Student: The target is a ClbS/DfsB family four-helix bundle protein: MAIPASKNELIEAINKNYALLAKKLAAVPAQKVFQPIMEGHAKGTTMSVAQLVSYLIGWGELVLSWHKKEAHGNEIVFPEVGFKWNELGKLAQKFYCDYQDINDYKVLLQRLENNKNEIIKLIEGLNDHDLYGTDWCEKYTRGRMIQLNTSSPYKNATGRLATLLKTIGT

The starting nanobody, numbered sequentially along its chain, is: QLQLVESGGGLVQAGGSLRLSCTASGSAFWMGWFRQGPGKEREFVAYIDVEVGTTYYADSVKGRFTISRDNAKNTLYLQMNSLKSEDTAVYYCAAAREFRFDFDVWGKGTRVTVSS

A model of the two together, with the target as the first chain:
Amino acid sequence: MAIPASKNELIEAINKNYALLAKKLAAVPAQKVFQPIMEGHAKGTTMSVAQLVSYLIGWGELVLSWHKKEAHGNEIVFPEVGFKWNELGKLAQKFYCDYQDINDYKVLLQRLENNKNEIIKLIEGLNDHDLYGTDWCEKYTRGRMIQLNTSSPYKNATGRLATLLKTIGT
Amino acid sequence: QLQLVESGGGLVQAGGSLRLSCTASGSAFWMGWFRQGPGKEREFVAYIDVEVGTTYYADSVKGRFTISRDNAKNTLYLQMNSLKSEDTAVYYCAAAREFRFDFDVWGKGTRVTVSS
Repeated sequence: MAIPASKNELIEAINKNYALLAKKLAAVPAQKVFQPIMEGHAKGTTMSVAQLVSYLIGWGELVLSWHKKEAHGNEIVFPEVGFKWNELGKLAQKFYCDYQDINDYKVLLQRLENNKNEIIKLIEGLNDHDLYGTDWCEKYTRGRMIQLNTSSPYKNATGRLATLLKTIGT
Repeated sequence: QLQLVESGGGLVQAGGSLRLSCTASGSAFWMGWFRQGPGKEREFVAYIDVEVGTTYYADSVKGRFTISRDNAKNTLYLQMNSLKSEDTAVYYCAAAREFRFDFDVWGKGTRVTVSS
């Protein structure tokens, strides 16, 4: 799918890529989901499937946090307070840890779905001008920033999971 | 497969200038320069958001170094002016293939020596 350029295209891209991701997440054998058998997001690290899900929740919740800060008139520090754009490996490690107390894979997956649904609700409350009419983060539009931190990582995660499933014979 | 090849390193006197180049074999969301001085850890120098062109600099190089990119040649540049002895390092080109990735593709580096 091309880069979304409208509200409807953005919603479609998020829902399509989430559905493909959810199918792959459901296919991972239950005994494998907490094993550190995937390459992590920081160079030279590993992650589990559960940590991949935590990473996706982390970025999706950050999108919601940015919008909450804006709605309250608070300053948004991109990507997050204490992190610069050249420190995204450190931010990935933080996200792995943020949800480490969720020991039930189904609960973790429900958390990801809830986050995706809240992002859709956020977008539904915006119009095309809100999403694409002006720059929002540096020279990025709001819609592009949402897409880069939702549908794009869903697609990347789907590819990582496809590779994993081949490796373990599924 | 994204590959990065640096060039342009060498010996230069303090106060002098040097331009580093990095040719990329594919696309990236972020490209930048890092350096590692003798006995020091690798440190950030400058990076550029490839999509929108926003540039970022370490405080130690602001006003002296300029990062830029030639889209037609798929080449990243670092113009280094007013060089100091503390700029002596191996300079690495680095790239992140996705918006949310850490810098995960690295060149072999090019040596810069600033003599007094």

Tutor: All the complexes here are modeled, so every binding outcome is a prediction rather than a measurement.

Student: Binder R100 rests against target W59 and P153 and hydrogen-bonds to the L148 backbone. Does R100N gain or lose affinity?

Tutor: It gains a great deal of predicted affinity and is carried forward. N100 keeps the W59 contact, and its backbone hydrogen-bonds to target Y55. Binder F99, F101 and D102 add contacts with target N149, H41 and L88, respectively. Removing the long, positive side chain may let this loop settle closer.

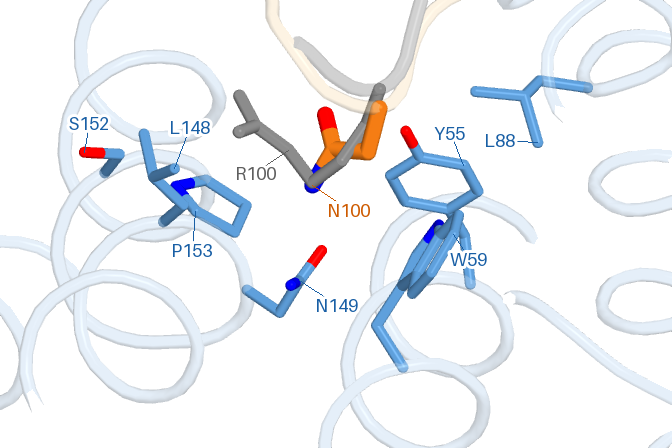
R100N is shown with the old side chain gray, the new one orange, and target residues including Y55 and W59 blue. In every panel, a dashed line is a polar contact in that particular model; some don't hold up in repeat predictions, and the text doesn't count them.

Student: Binder W30 lies against target W85. Would W30F bind better or worse than the best design so far?

Tutor: Much worse, by prediction. The pose shifts, F30 meets target L148 instead, and binder Y47 and F99 stop packing against W85. The larger tryptophan ring probably holds this aromatic cluster together.

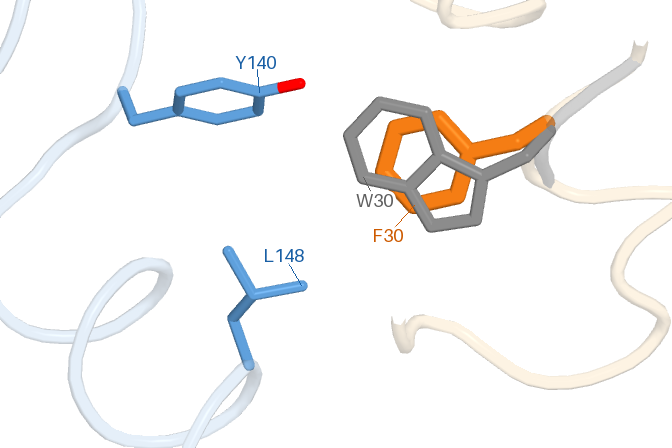
W30F appears near target Y140 and L148, with the old binder laid onto the new pose.

Student: Binder E51 touches target Y140 and forms a salt bridge with R144. How should E51I rank?

Tutor: Far below the best design so far in predicted binding. No reliable pose emerges. Isoleucine cannot pair with arginine's charge, which may be the cost.

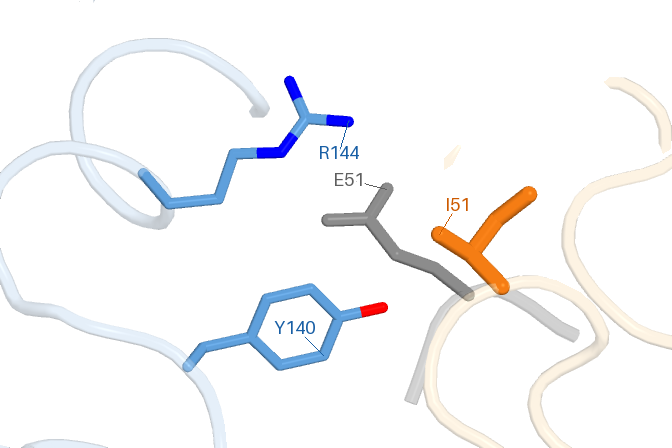
E51I is overlaid on the earlier pose beside target Y140 and R144.

Student: Does E51D, at that same position, gain or lose affinity?

Tutor: It loses heavily in predicted affinity, and its placement is also uncertain. Charge alone seems insufficient: glutamate's extra methylene may be needed to reach target R144.

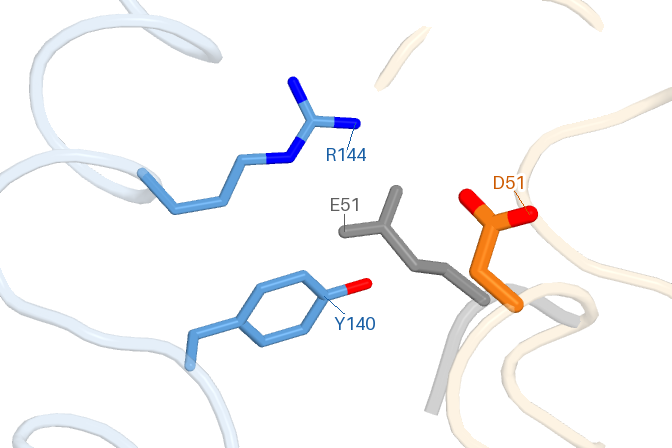
E51D is overlaid on the earlier pose beside target Y140 and R144.

Student: Binder Y47 sits against target W85 and N86. If I order Y47V, should I expect better or worse binding?

Tutor: Expect much worse. The model finds no convincing arrangement, perhaps because a short, branched valine cannot cover the surface that the ring does.

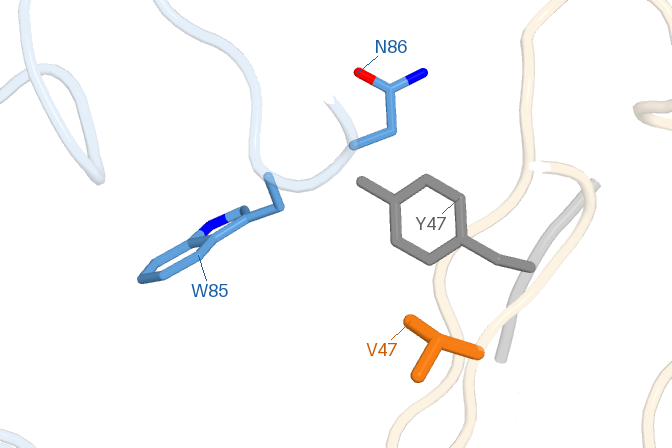
Y47V is shown with target W85 and N86.

Student: Binder D102 contacts target L88 and G89. Where does D102Y rank?

Tutor: Far lower in the predictions, without a dependable pose. Glycine allows a close approach to this target helix, and tyrosine may be too bulky for that fit.

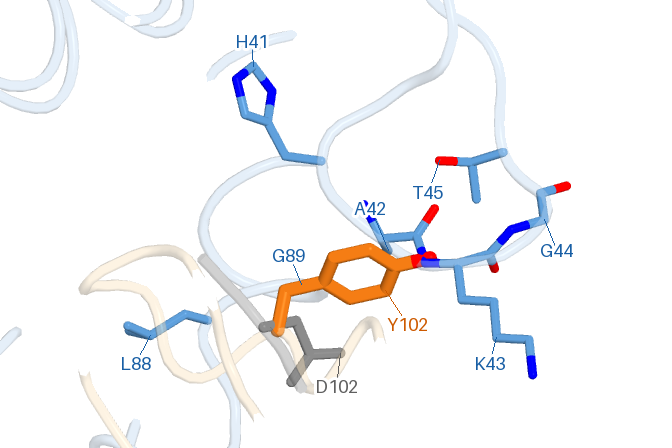
D102Y is placed on the earlier pose near target H41, L88 and G89.

Student: Binder N100 touches target W59 and bonds through its backbone to Y55. Does N100Y gain or lose affinity?

Tutor: Neither; predicted affinity is about the same, so N100 stays. Y100 keeps both interactions, adds contacts with target S152, P153 and N156, and hydrogen-bonds to the S152 backbone. More contact need not mean a better design. Since a large ring fits, arginine's drawback is probably not size alone.

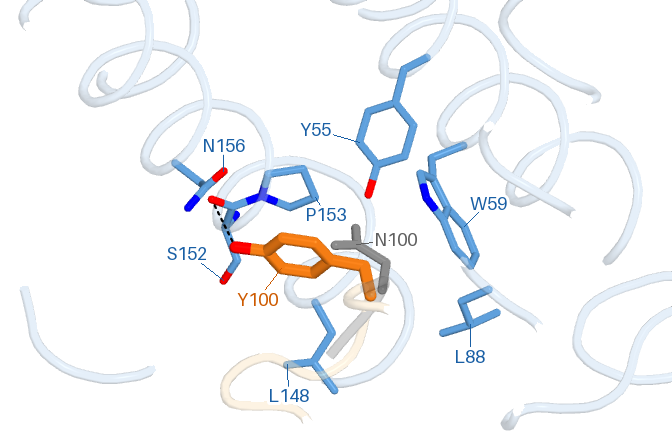
N100Y is shown with target Y55, W59, S152, P153 and N156.

Student: And would N100P bind better or worse?

Tutor: Computed binding drops sharply, and the complex is poorly defined. Proline lacks an amide hydrogen and restricts the backbone, so it may disrupt the bond to target Y55 that asparagine and tyrosine share.

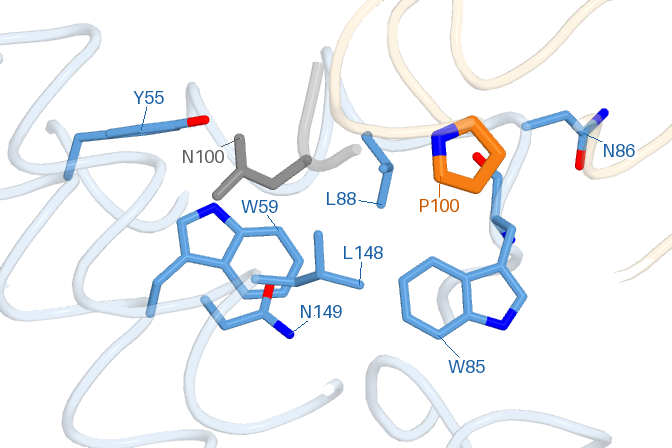
N100P is placed on the earlier pose near target Y55 and W59.

Student: Binder V52 nestles against target K139 and Y140. How does V52D rank?

Tutor: Far below the best design so far, as modeled. D52 only grazes Y140. Despite the lysine's charge, this patch seems to favor nonpolar packing over a carboxylate.

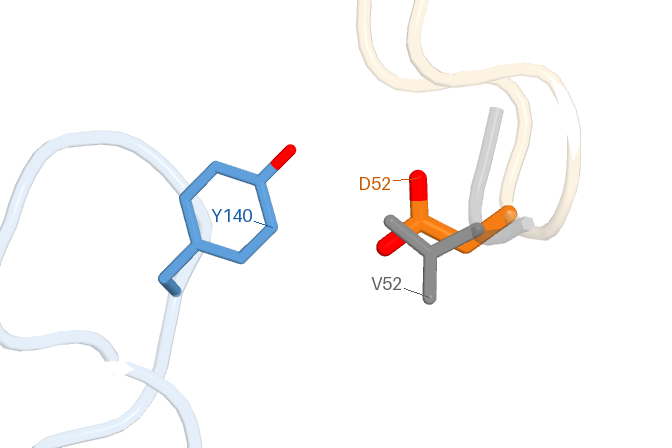
V52D appears near target Y140, with the old binder laid onto the new pose.

Student: Binder E98 hydrogen-bonds to target N156. Does E98S gain or lose affinity?

Tutor: A large loss is predicted, with no trustworthy pose. Serine can form hydrogen bonds, but is probably too short to make this one.

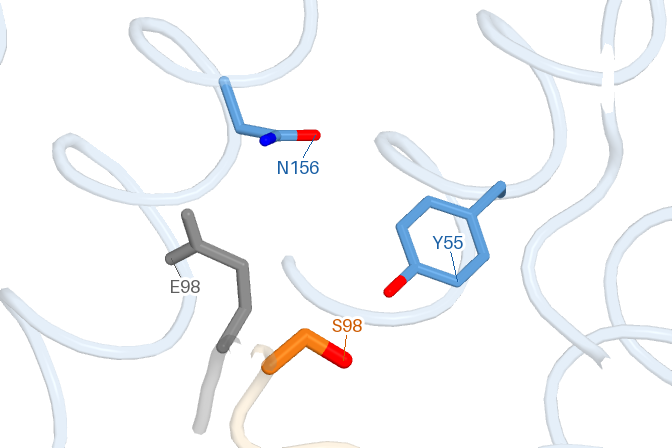
E98S is overlaid on the earlier pose beside target Y55 and N156.

Student: Binder F103 leans on target N86. Would F103T bind better or worse?

Tutor: Better; predicted binding improves, and it joins R100N in the best design so far. T103 only brushes target K43, while binder T54 and Y56 pick up target E138 and W85, respectively. Removing the ring may help the rest of the binder seat itself.

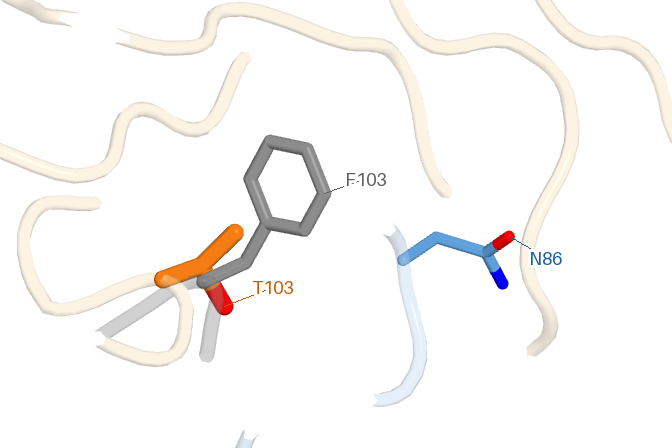
F103T is shown with target N86.

Student: Binder F101 now contacts target H41 and R160. Where does F101S rank?

Tutor: Above the best design so far in predicted binding, so it is kept. S101 still touches H41. Binder E98 gains a salt bridge with target R160, binder N100 a hydrogen bond to target N149, and binder D102 a backbone-to-backbone bond with H41. A smaller side chain plausibly makes room for these polar pairings.

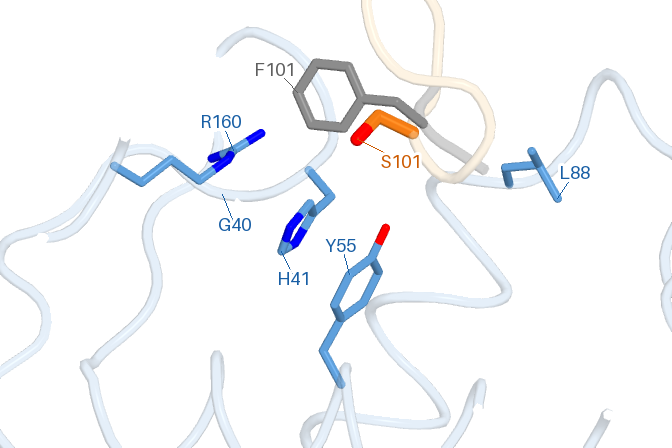
F101S is shown with target H41, Y55 and R160.

Student: Returning to binder V52, beside target K139 and Y140, does V52G gain or lose affinity?

Tutor: It loses substantially in the predictions. G52 makes no consistent target contact. Together with V52D, this suggests that valine's nonpolar bulk matters.

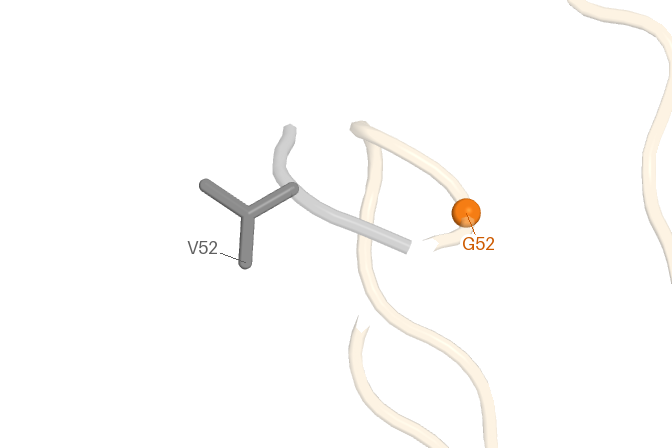
V52G is shown with the old binder laid onto the new pose and no target residue close enough to draw.

Student: Would W30M, replacing the binder's ring against target W85, bind better or worse?

Tutor: Much worse, as computed. M30 merely skims target Y140, and binder F44 and Y47 lose their contacts in the target's W85 and N86 patch. New contacts appear elsewhere, including a salt bridge from binder R97 to target E39, but apparently do not compensate. As with phenylalanine, being hydrophobic seems insufficient.

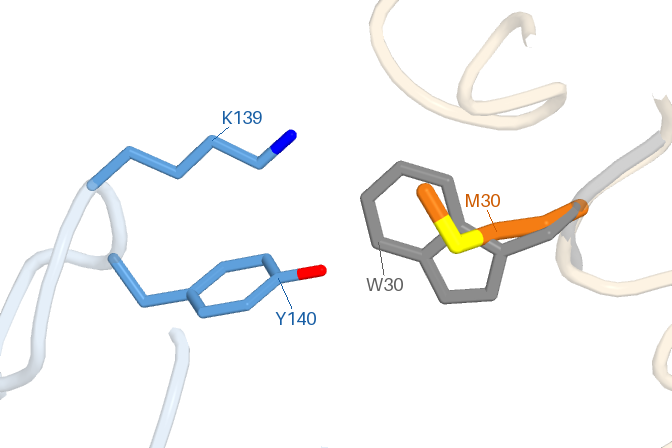
W30M appears near target K139 and Y140, with the old binder laid onto the new pose.

Student: Binder F99 sits among target W85, Y140 and L148. How should F99M rank?

Tutor: Below the best design so far, by prediction. M99 keeps those partners and adds target M145, but binder E98, N100 and S101 lose their links to target R160, N149 and H41, respectively. A rigid ring may position the loop better than a flexible chain.

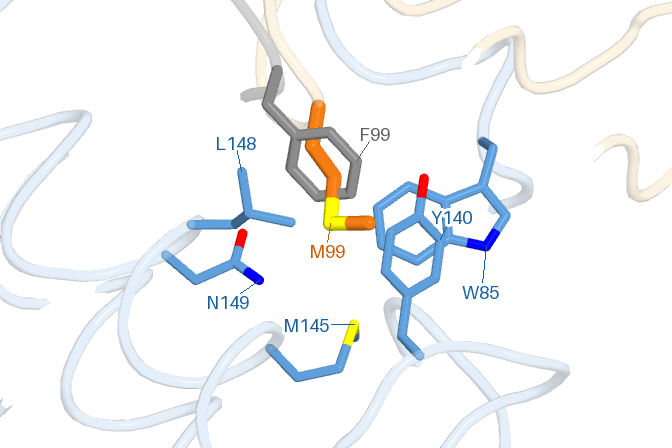
F99M is shown with target W85, Y140, M145 and L148.

Student: Binder D104 makes only glancing contact with target K43. Does D104T gain or lose affinity?

Tutor: Predicted affinity falls steeply. T104 has no stable target partner, and contacts rearrange, with binder W30 and Y47 both leaving target W85. The slight original contact does not explain so large an effect.

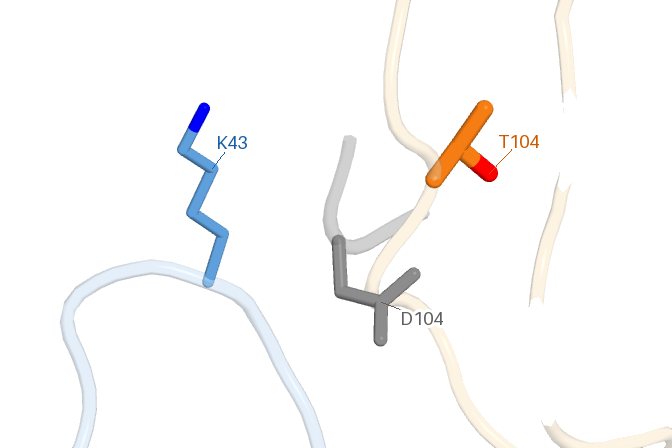
D104T is shown with target K43.

Student: Would F99L, in the pocket of target W85, Y140 and L148, bind better or worse?

Tutor: Far worse, in the model. L99 trades L148 for target M145. Binder Y47, E51 and V52 lose their packing against target W85, Y140 and K139, respectively. Both aliphatic replacements fall short, suggesting that the pocket prefers a flat aromatic ring.

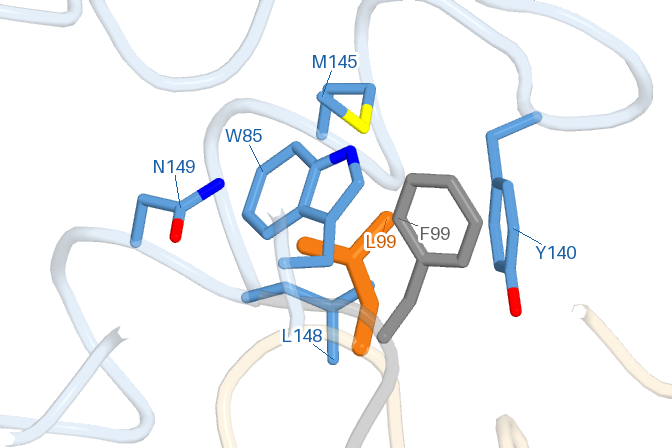
F99L appears among target W85, Y140, M145 and L148, with the old binder laid onto the new pose.

Student: Which design is best overall?

Tutor: R100N+F103T+F101S, which has a confidently modeled interface and is predicted to bind far better than the start: QLQLVESGGGLVQAGGSLRLSCTASGSAFWMGWFRQGPGKEREFVAYIDVEVGTTYYADSVKGRFTISRDNAKNTLYLQMNSLKSEDTAVYYCAAAREFNSDTDVWGKGTRVTVSS

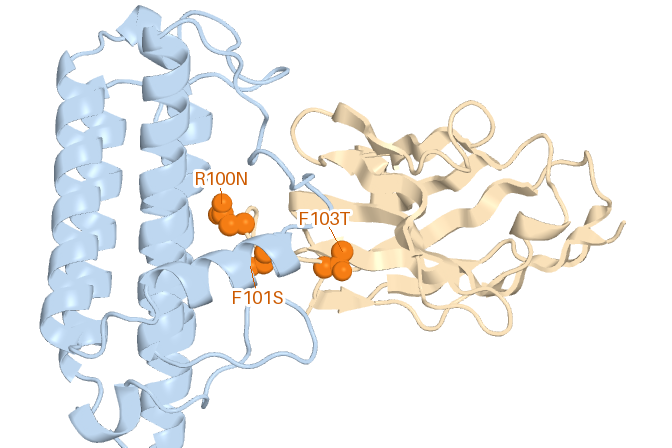
The final complex shows the target pale blue and the binder pale orange, with the R100N+F103T+F101S side chains as orange spheres.

Student: What does this target want from a binder?

Tutor: The predictions favor an aromatic core of binder W30, Y47 and F99 around target W85, with nonpolar V52 against target K139 and Y140. They also favor long acidic side chains: binder E51 for target R144, and binder E98 for target N156 and R160.

In the binder's long loop, they favor asparagine or tyrosine at 100, small polar residues at 101 and 103, and keeping the aspartates at 102 and 104. They argue against proline at 100, a bulky ring at 102, aspartate or glycine at 52, shortening either glutamate, or replacing the core aromatics, even with other hydrophobic residues.